# Designing a minibinder for a bacterial thioredoxin-like protein

The target is a bacterial thioredoxin-like fold domain-containing protein.

Target sequence: MAQRHIEVFTTGCPGCEPAVNLVHEMAGPNCQVVVRDLRSNGDATAKAAEYGITRVPAVVVDGRVAECCTGAHGPTREGLSAAGVGRC

Starting binder sequence: STRELLSNIATAAPEELEGLVYVADAIWLLLARKGKMREARRLKRMVERTIRENHPDEKEMLRMAARLMN

This is the structural model for those sequences.
């Protein structure tokens, strides 16, 4: 099963947009990417709390927070690859 | 953790602060849904104090935190 579920938590901040863009780029068409905006979505808020997220942007792959890819600096290609993004 | 969140807020660059306030609101909502209102109110006070002490020029963020965690 190659389909991965990738969740990107954001507030629409300037640092968040590059993170969302990079995740989309690396995931390609075969990964399921969901962008969860904490500003306007109660489901996003609940999910963030459930995952224990304390910084945005944050990346979650198959229900596991990718710690390498969370925080104001945003994810790197290397970090996303290590977390499984792109192996969909 | 609450400690990690407060540390992130205290050391945040101005552009990071909005996102961290929304993260704090997420944790507050979880505590409130579980009926842990004493803990929720304590979280709110600690977040507001941390913003006030470390980001005195960010009055809008302090107002937003108060509005959200209500």
């Amino acid at each position: 099963m190659a389909q991965r579920h990738i969740e990107v938590f954001t507030t629409g901040c300037p640092g968040c947009e590059p993170a969302v863009n990079l995740v989309h780029e690396m995931a390609g068409p075969n990964c399921q990417v969901v962008v969860r905006d904490l500003r306007s979505n109660g489901d996003a808020t609940a999910k963030a709390a459930e995952y224990g997220i304390t910084r945005v942007p944050a990346v979650v792959v198959d229900g596991r927070v990718a710690e390498c890819c969370t925080g104001a600096h945003g994810p790197t290609r290397e970090g996303l690859s290590a977390a499984g993004v792109g192996r969909c | 953790s609450t400690r990690e969140l407060l540390s992130n807020i205290a050391t945040a660059a101005p552009e990071e602060l909005e996102g961290l306030v929304y993260v704090a609101d997420a944790i507050w909502l979880l505590l409130a849904r579980k009926g842990k209102m004493r803990e929720a109110r304590r979280l709110k006070r600690m977040v507001e104090r941390t913003i006030r002490e470390n980001h005195p020029d960010e009055k809008e963020m302090l107002r937003m935190a108060a509005r959200l965690m209500n």

Every structure and binding outcome here comes from computation rather than measurement.

## Helix 1 and the Thr54 loop

How is binding affected by the binder swap Asn8Val?

Negatively, the prediction says. Asn8, in helix 1, hydrogen bonds to the target's Thr54, including its backbone, and rests against Arg55. Valine's side chain cannot form hydrogen bonds, which may be why the variant finds no reliable pose. The starting design remains the running best.

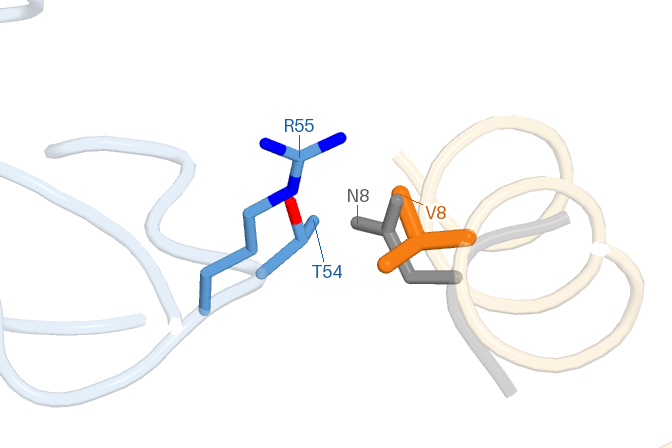
Asn8Val near the target's Thr54 and Arg55, with the old side chain gray, the new one orange and target residues blue. Throughout, dashed lines are the polar contacts of just the one model drawn; only those that persist from model to model count as bonds in the text.

## Helix 2 and its surroundings

What is the binding consequence of Arg33Gly?

Predicted binding is essentially unaltered. Arg33, in the binder's helix 2, only grazes the target's Ala46, and glycine makes no lasting contact. There seems to be little to lose here, and the running best keeps arginine.

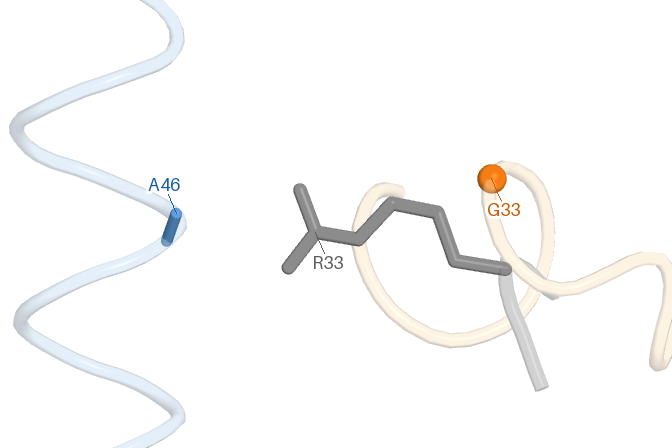
Arg33Gly beside the target's Ala46.

Would Leu5Asp with Ala26Val bind any differently from the running best?

Yes, more weakly in the prediction. The binder's Leu5 brushes the target's Thr54, while Ala26 sits against Thr45 in a target helix. The variant has no dependable pose. Valine may crowd a tight spot, or aspartate may bring unwelcome charge, but this trial cannot separate them. Both are dropped.

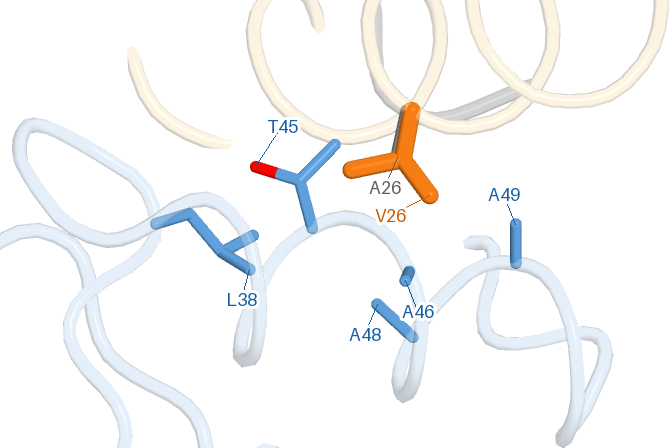
Ala26Val, laid onto the earlier design's pose, with the target's Leu38, Thr45, Ala46, Ala48 and Ala49.

Is Asp25Arg deleterious to binding?

No, it is predicted to be highly advantageous. Asp25, in helix 2, has no stable contact with the target, whereas arginine hydrogen bonds to Asn41 in a target loop. Its long side chain, tipped with a guanidinium group rich in hydrogen bond donors, plausibly spans a gap that aspartate cannot. This design becomes the running best.

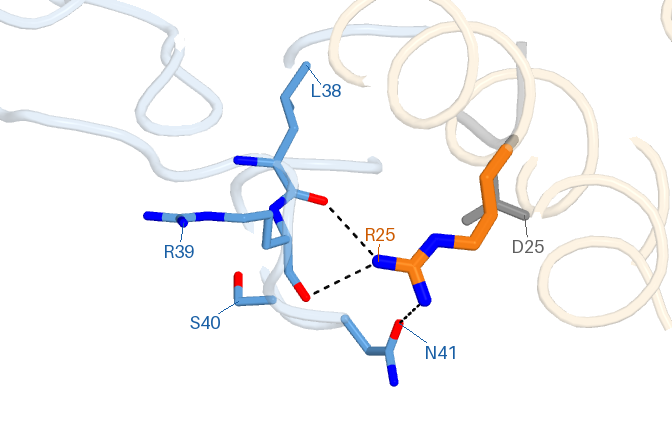
Asp25Arg beside the target's Leu38, Arg39, Ser40 and Asn41.

Is the effect of Val23Ala on affinity enhancing, neutral or detrimental?

Strongly detrimental, as modelled. The binder's Val23 nestles against the target's Thr54 and Arg55, but alanine reaches only Thr54. In helix 1, Glu4 also loses touch with Thr54, and Asn8 loses its bond to that residue's backbone. Valine's branched, nonpolar bulk appears to seat the loop for both helices, and it stays.

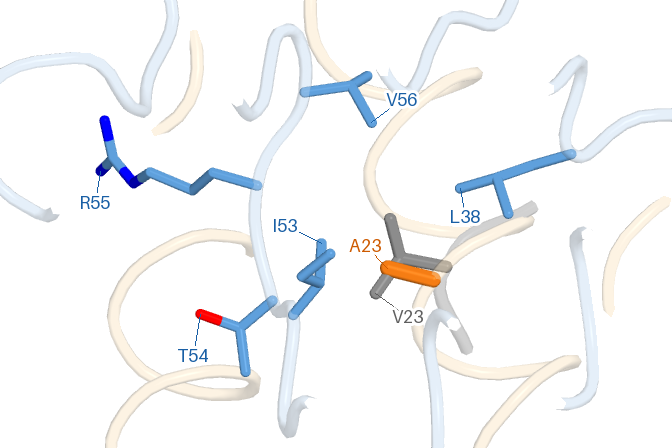
Val23Ala with the target's Leu38, Ile53, Thr54, Arg55 and Val56.

How does Arg25Gln affect binding?

For the worse, by prediction. The binder's Arg25 hydrogen bonds to the target's Asn41, while glutamine holds no contact. Glutamine can donate hydrogen bonds, but it is shorter and uncharged, so polarity alone seems insufficient. Arginine is retained.

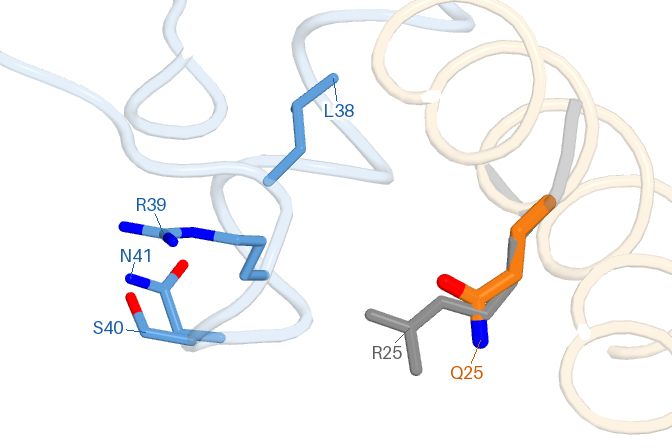
Arg25Gln near the target's loop from Leu38 to Asn41.

What do Leu5Phe and Arg25Lys together mean for binding?

Predicted binding is reduced. Phenylalanine gives up leucine's contact with the target's Thr54, and lysine gives up the hydrogen bond to Asn41. The binder shifts, losing Glu4's contact with Thr54, Asn8's bond to its backbone and Val23's contact with Arg55. Keeping a positive charge does not preserve the Asn41 bond here, though either swap could drive the decline. Neither is kept.

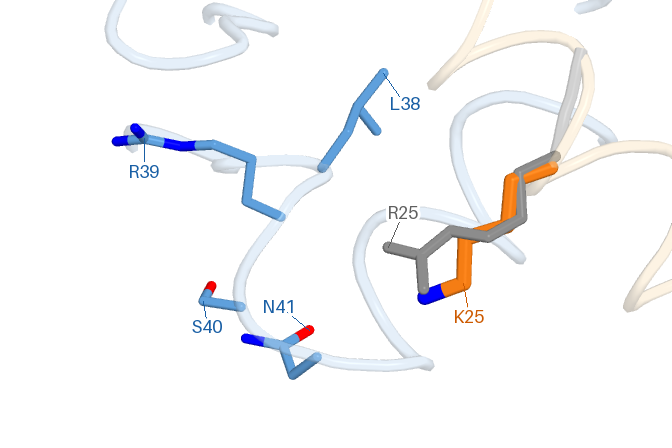
Arg25Lys near the target's Leu38, Arg39, Ser40 and Asn41.

## Helix 4

Would Ala65Leu change how the running best binds?

No, it is expected to bind much the same. Position 65 lies in the binder's helix 4, where neither alanine nor leucine engages the target. Added hydrophobic bulk presumably has nothing on the target to cover, and the swap is set aside.

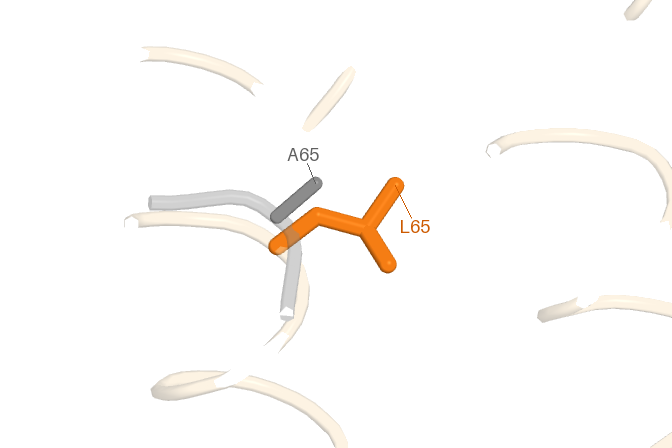
Ala65Leu, with no target residue close enough to be drawn.

## Along the face of helices 1 and 2

Does Tyr22Asn with Leu29Val harm binding?

Yes, severely, in the prediction. The binder's Tyr22 spreads its ring across the target's Thr11, Leu38 and Arg39, whereas asparagine touches only Thr11. Valine loses Leu29's contact with Thr45, and Arg25's bond to Asn41 disappears too. Both swaps shrink a side chain and probably leave the surfaces less well filled, but their shares are unknown. Both are discarded.

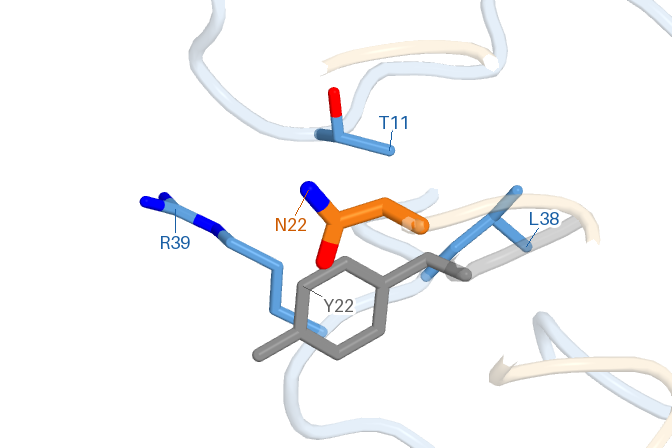
Tyr22Asn with the target's Thr11, Leu38 and Arg39.

How would you classify Asn8Val with Val23Glu: enhancing, neutral or detrimental?

Highly detrimental to predicted affinity. The binder's Asn8 hydrogen bonds to the target's Thr54, and Val23 lies against Thr54 and Arg55. With both replaced, no credible pose emerges. Glutamate might pair with arginine, but it also puts charge where a nonpolar group fits. Since Asn8Val alone unsettled the starting design, glutamate's part is uncertain. The running best stands.

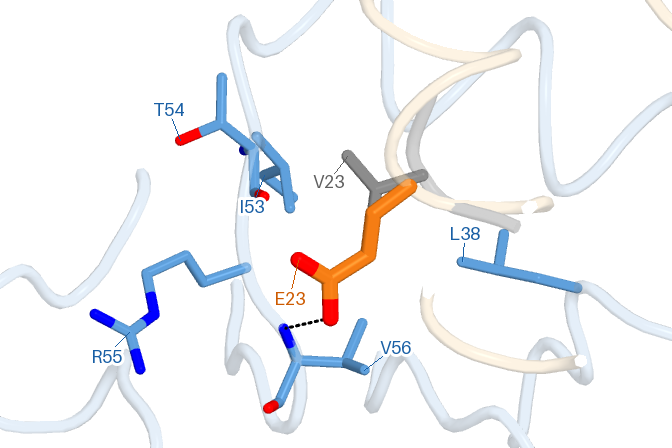
Val23Glu with the target's Leu38 and the stretch from Ile53 to Val56.

How is binding affected by Ala13Ser with Leu30Phe?

Positively, according to the prediction. Position 13, in a binder loop, makes no persistent target contact before or after. In helix 2, Leu30 meets the target's Ala49, and phenylalanine extends that contact to Glu50. A broad ring covering more of the target helix is a plausible explanation, although neither swap is tested alone. Both enter the new running best.

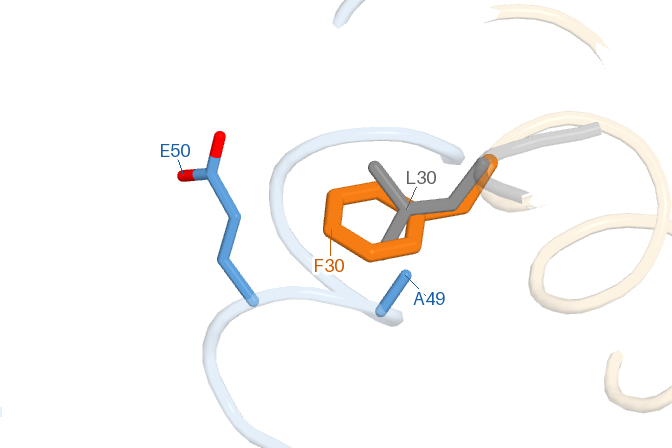
Leu30Phe against the target's Ala49 and Glu50.

What is the consequence for binding of Leu5His with Arg25Ala?

Computed binding is greatly reduced. Histidine keeps leucine's contact with the target's Thr54 and adds a hydrogen bond to its backbone, but Asn8 loses its own bond to that backbone and Glu4 loses contact. Alanine forfeits the bond that Arg25 now makes to the backbone of the target's Leu38. A new hydrogen bond can come at the expense of existing ones, and neither swap is carried forward.

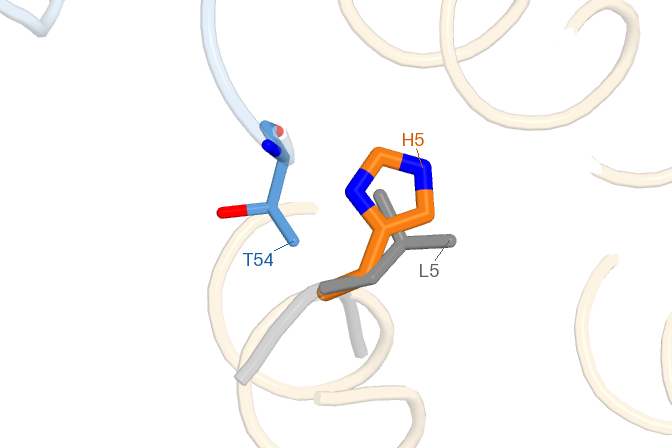
Leu5His beside the target's Thr54.

Would Asn8Ala with Ala26Glu leave binding any different from the running best?

Yes, it is predicted to be far weaker. Alanine at binder position 8 cannot supply asparagine's hydrogen bonds to the target's Thr54. Glutamate puts a long, charged side chain where Ala26 fits against Thr45. Either could explain why the variant has no trustworthy pose, and both are dropped.

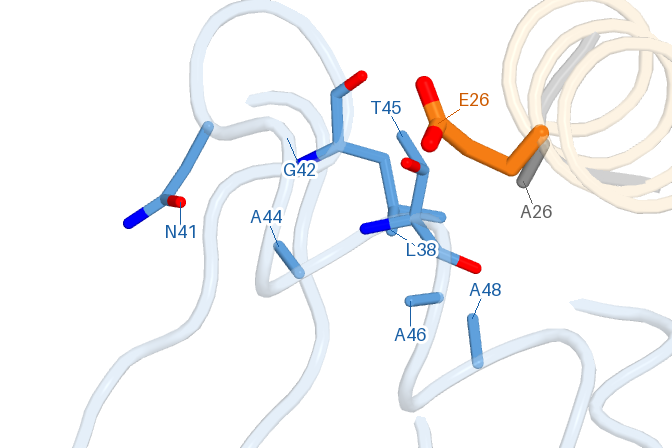
Ala26Glu, laid onto the earlier design's pose, with nearby target residues including Leu38, Asn41, Thr45 and Ala48.

Is Leu5Tyr deleterious to binding?

Yes, the modelled loss is large. The binder's Leu5 leans on the target's Thr54, but tyrosine only skims it. Glu4's contact and Asn8's hydrogen bonds with Thr54 vanish as well. As with phenylalanine and histidine, a rigid ring here seems to disturb how helix 1 meets the loop. Leucine stays.

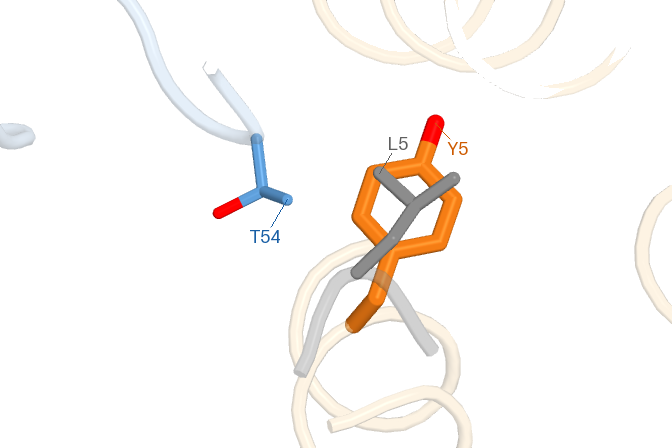
Leu5Tyr beside the target's Thr54.

Is Glu4Met with Leu29Val enhancing, neutral or detrimental?

Neutral, as predicted. Methionine touches the target's Thr54 as glutamate does, suggesting that charge at binder position 4 is dispensable. Valine trades Leu29's contact with Thr45 for a light brush with Thr45 and Asn41, while Arg25 gains a bond to the backbone of the target's Arg39. The pair is not adopted. Its mildness hints that Tyr22Asn was the costlier partner of Leu29Val earlier, though the backgrounds differ.

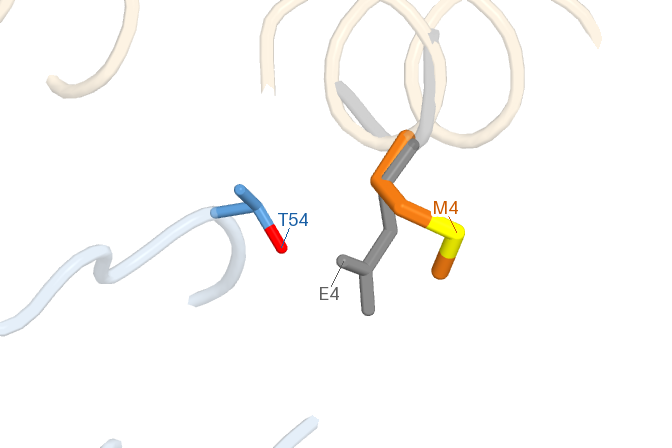
Glu4Met beside the target's Thr54.

How does binding respond to Glu16Asp with Gly19Ser?

Favorably, in the prediction. Both lie in the binder's helix 2. Aspartate gives up Glu16's contact with the target's Ala72. Gly19 only grazes Thr11 and Val56, whereas serine settles against Thr11, and Asn8 gains a hydrogen bond to Arg55. Serine may fill a small gap, and shortening position 16 may free Arg55, but neither swap can be credited alone. Both are kept.

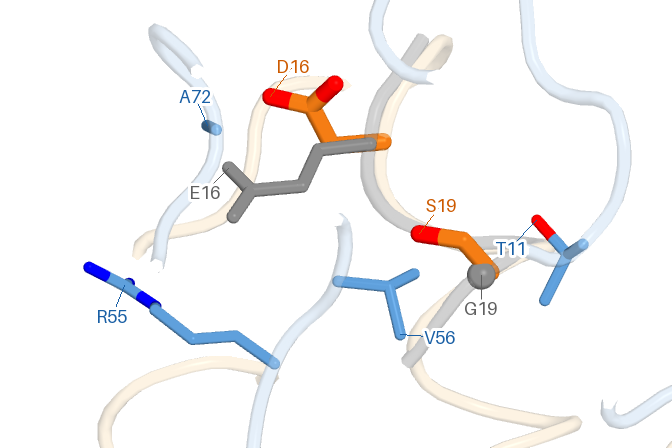
Gly19Ser and Glu16Asp with the target's Thr11, Arg55, Val56 and Ala72.

## The whole interface

The best design overall carries Ala13Ser, Glu16Asp, Gly19Ser, Asp25Arg and Leu30Phe. It is predicted to bind far better than the start, with a confidently modelled interface.

Final binder sequence: STRELLSNIATASPEDLESLVYVARAIWLFLARKGKMREARRLKRMVERTIRENHPDEKEMLRMAARLMN

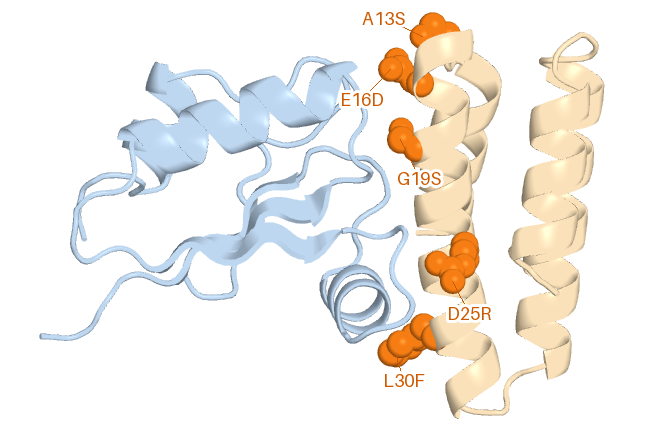
The final complex, with the target pale blue, the binder pale orange and side chains that differ from the start as orange spheres.

At the target's Thr54 and Arg55, the predictions favor a hydrogen bonding asparagine at binder position 8, supported by nonpolar Leu5 and Val23, with Leu20 against Arg55. For the loop from Leu38 to Asn41, they favor arginine's reach and donors at position 25, the clearest single gain, and probably a broad aromatic at 22. Along the target helix they lean toward small Ala26 against Thr45 and Phe30 over Ala49 and Glu50. Ser19 beside Thr11, together with Asp16, is also favored. Binder positions 4, 29, 33 and 65 appear tolerant of the swaps tried.

The predictions argue against stripping position 8 of its amide, shrinking Val23, replacing Arg25 or putting a ring at position 5. Enlarging Ala26 also looks unfavorable, though that evidence comes only from paired swaps.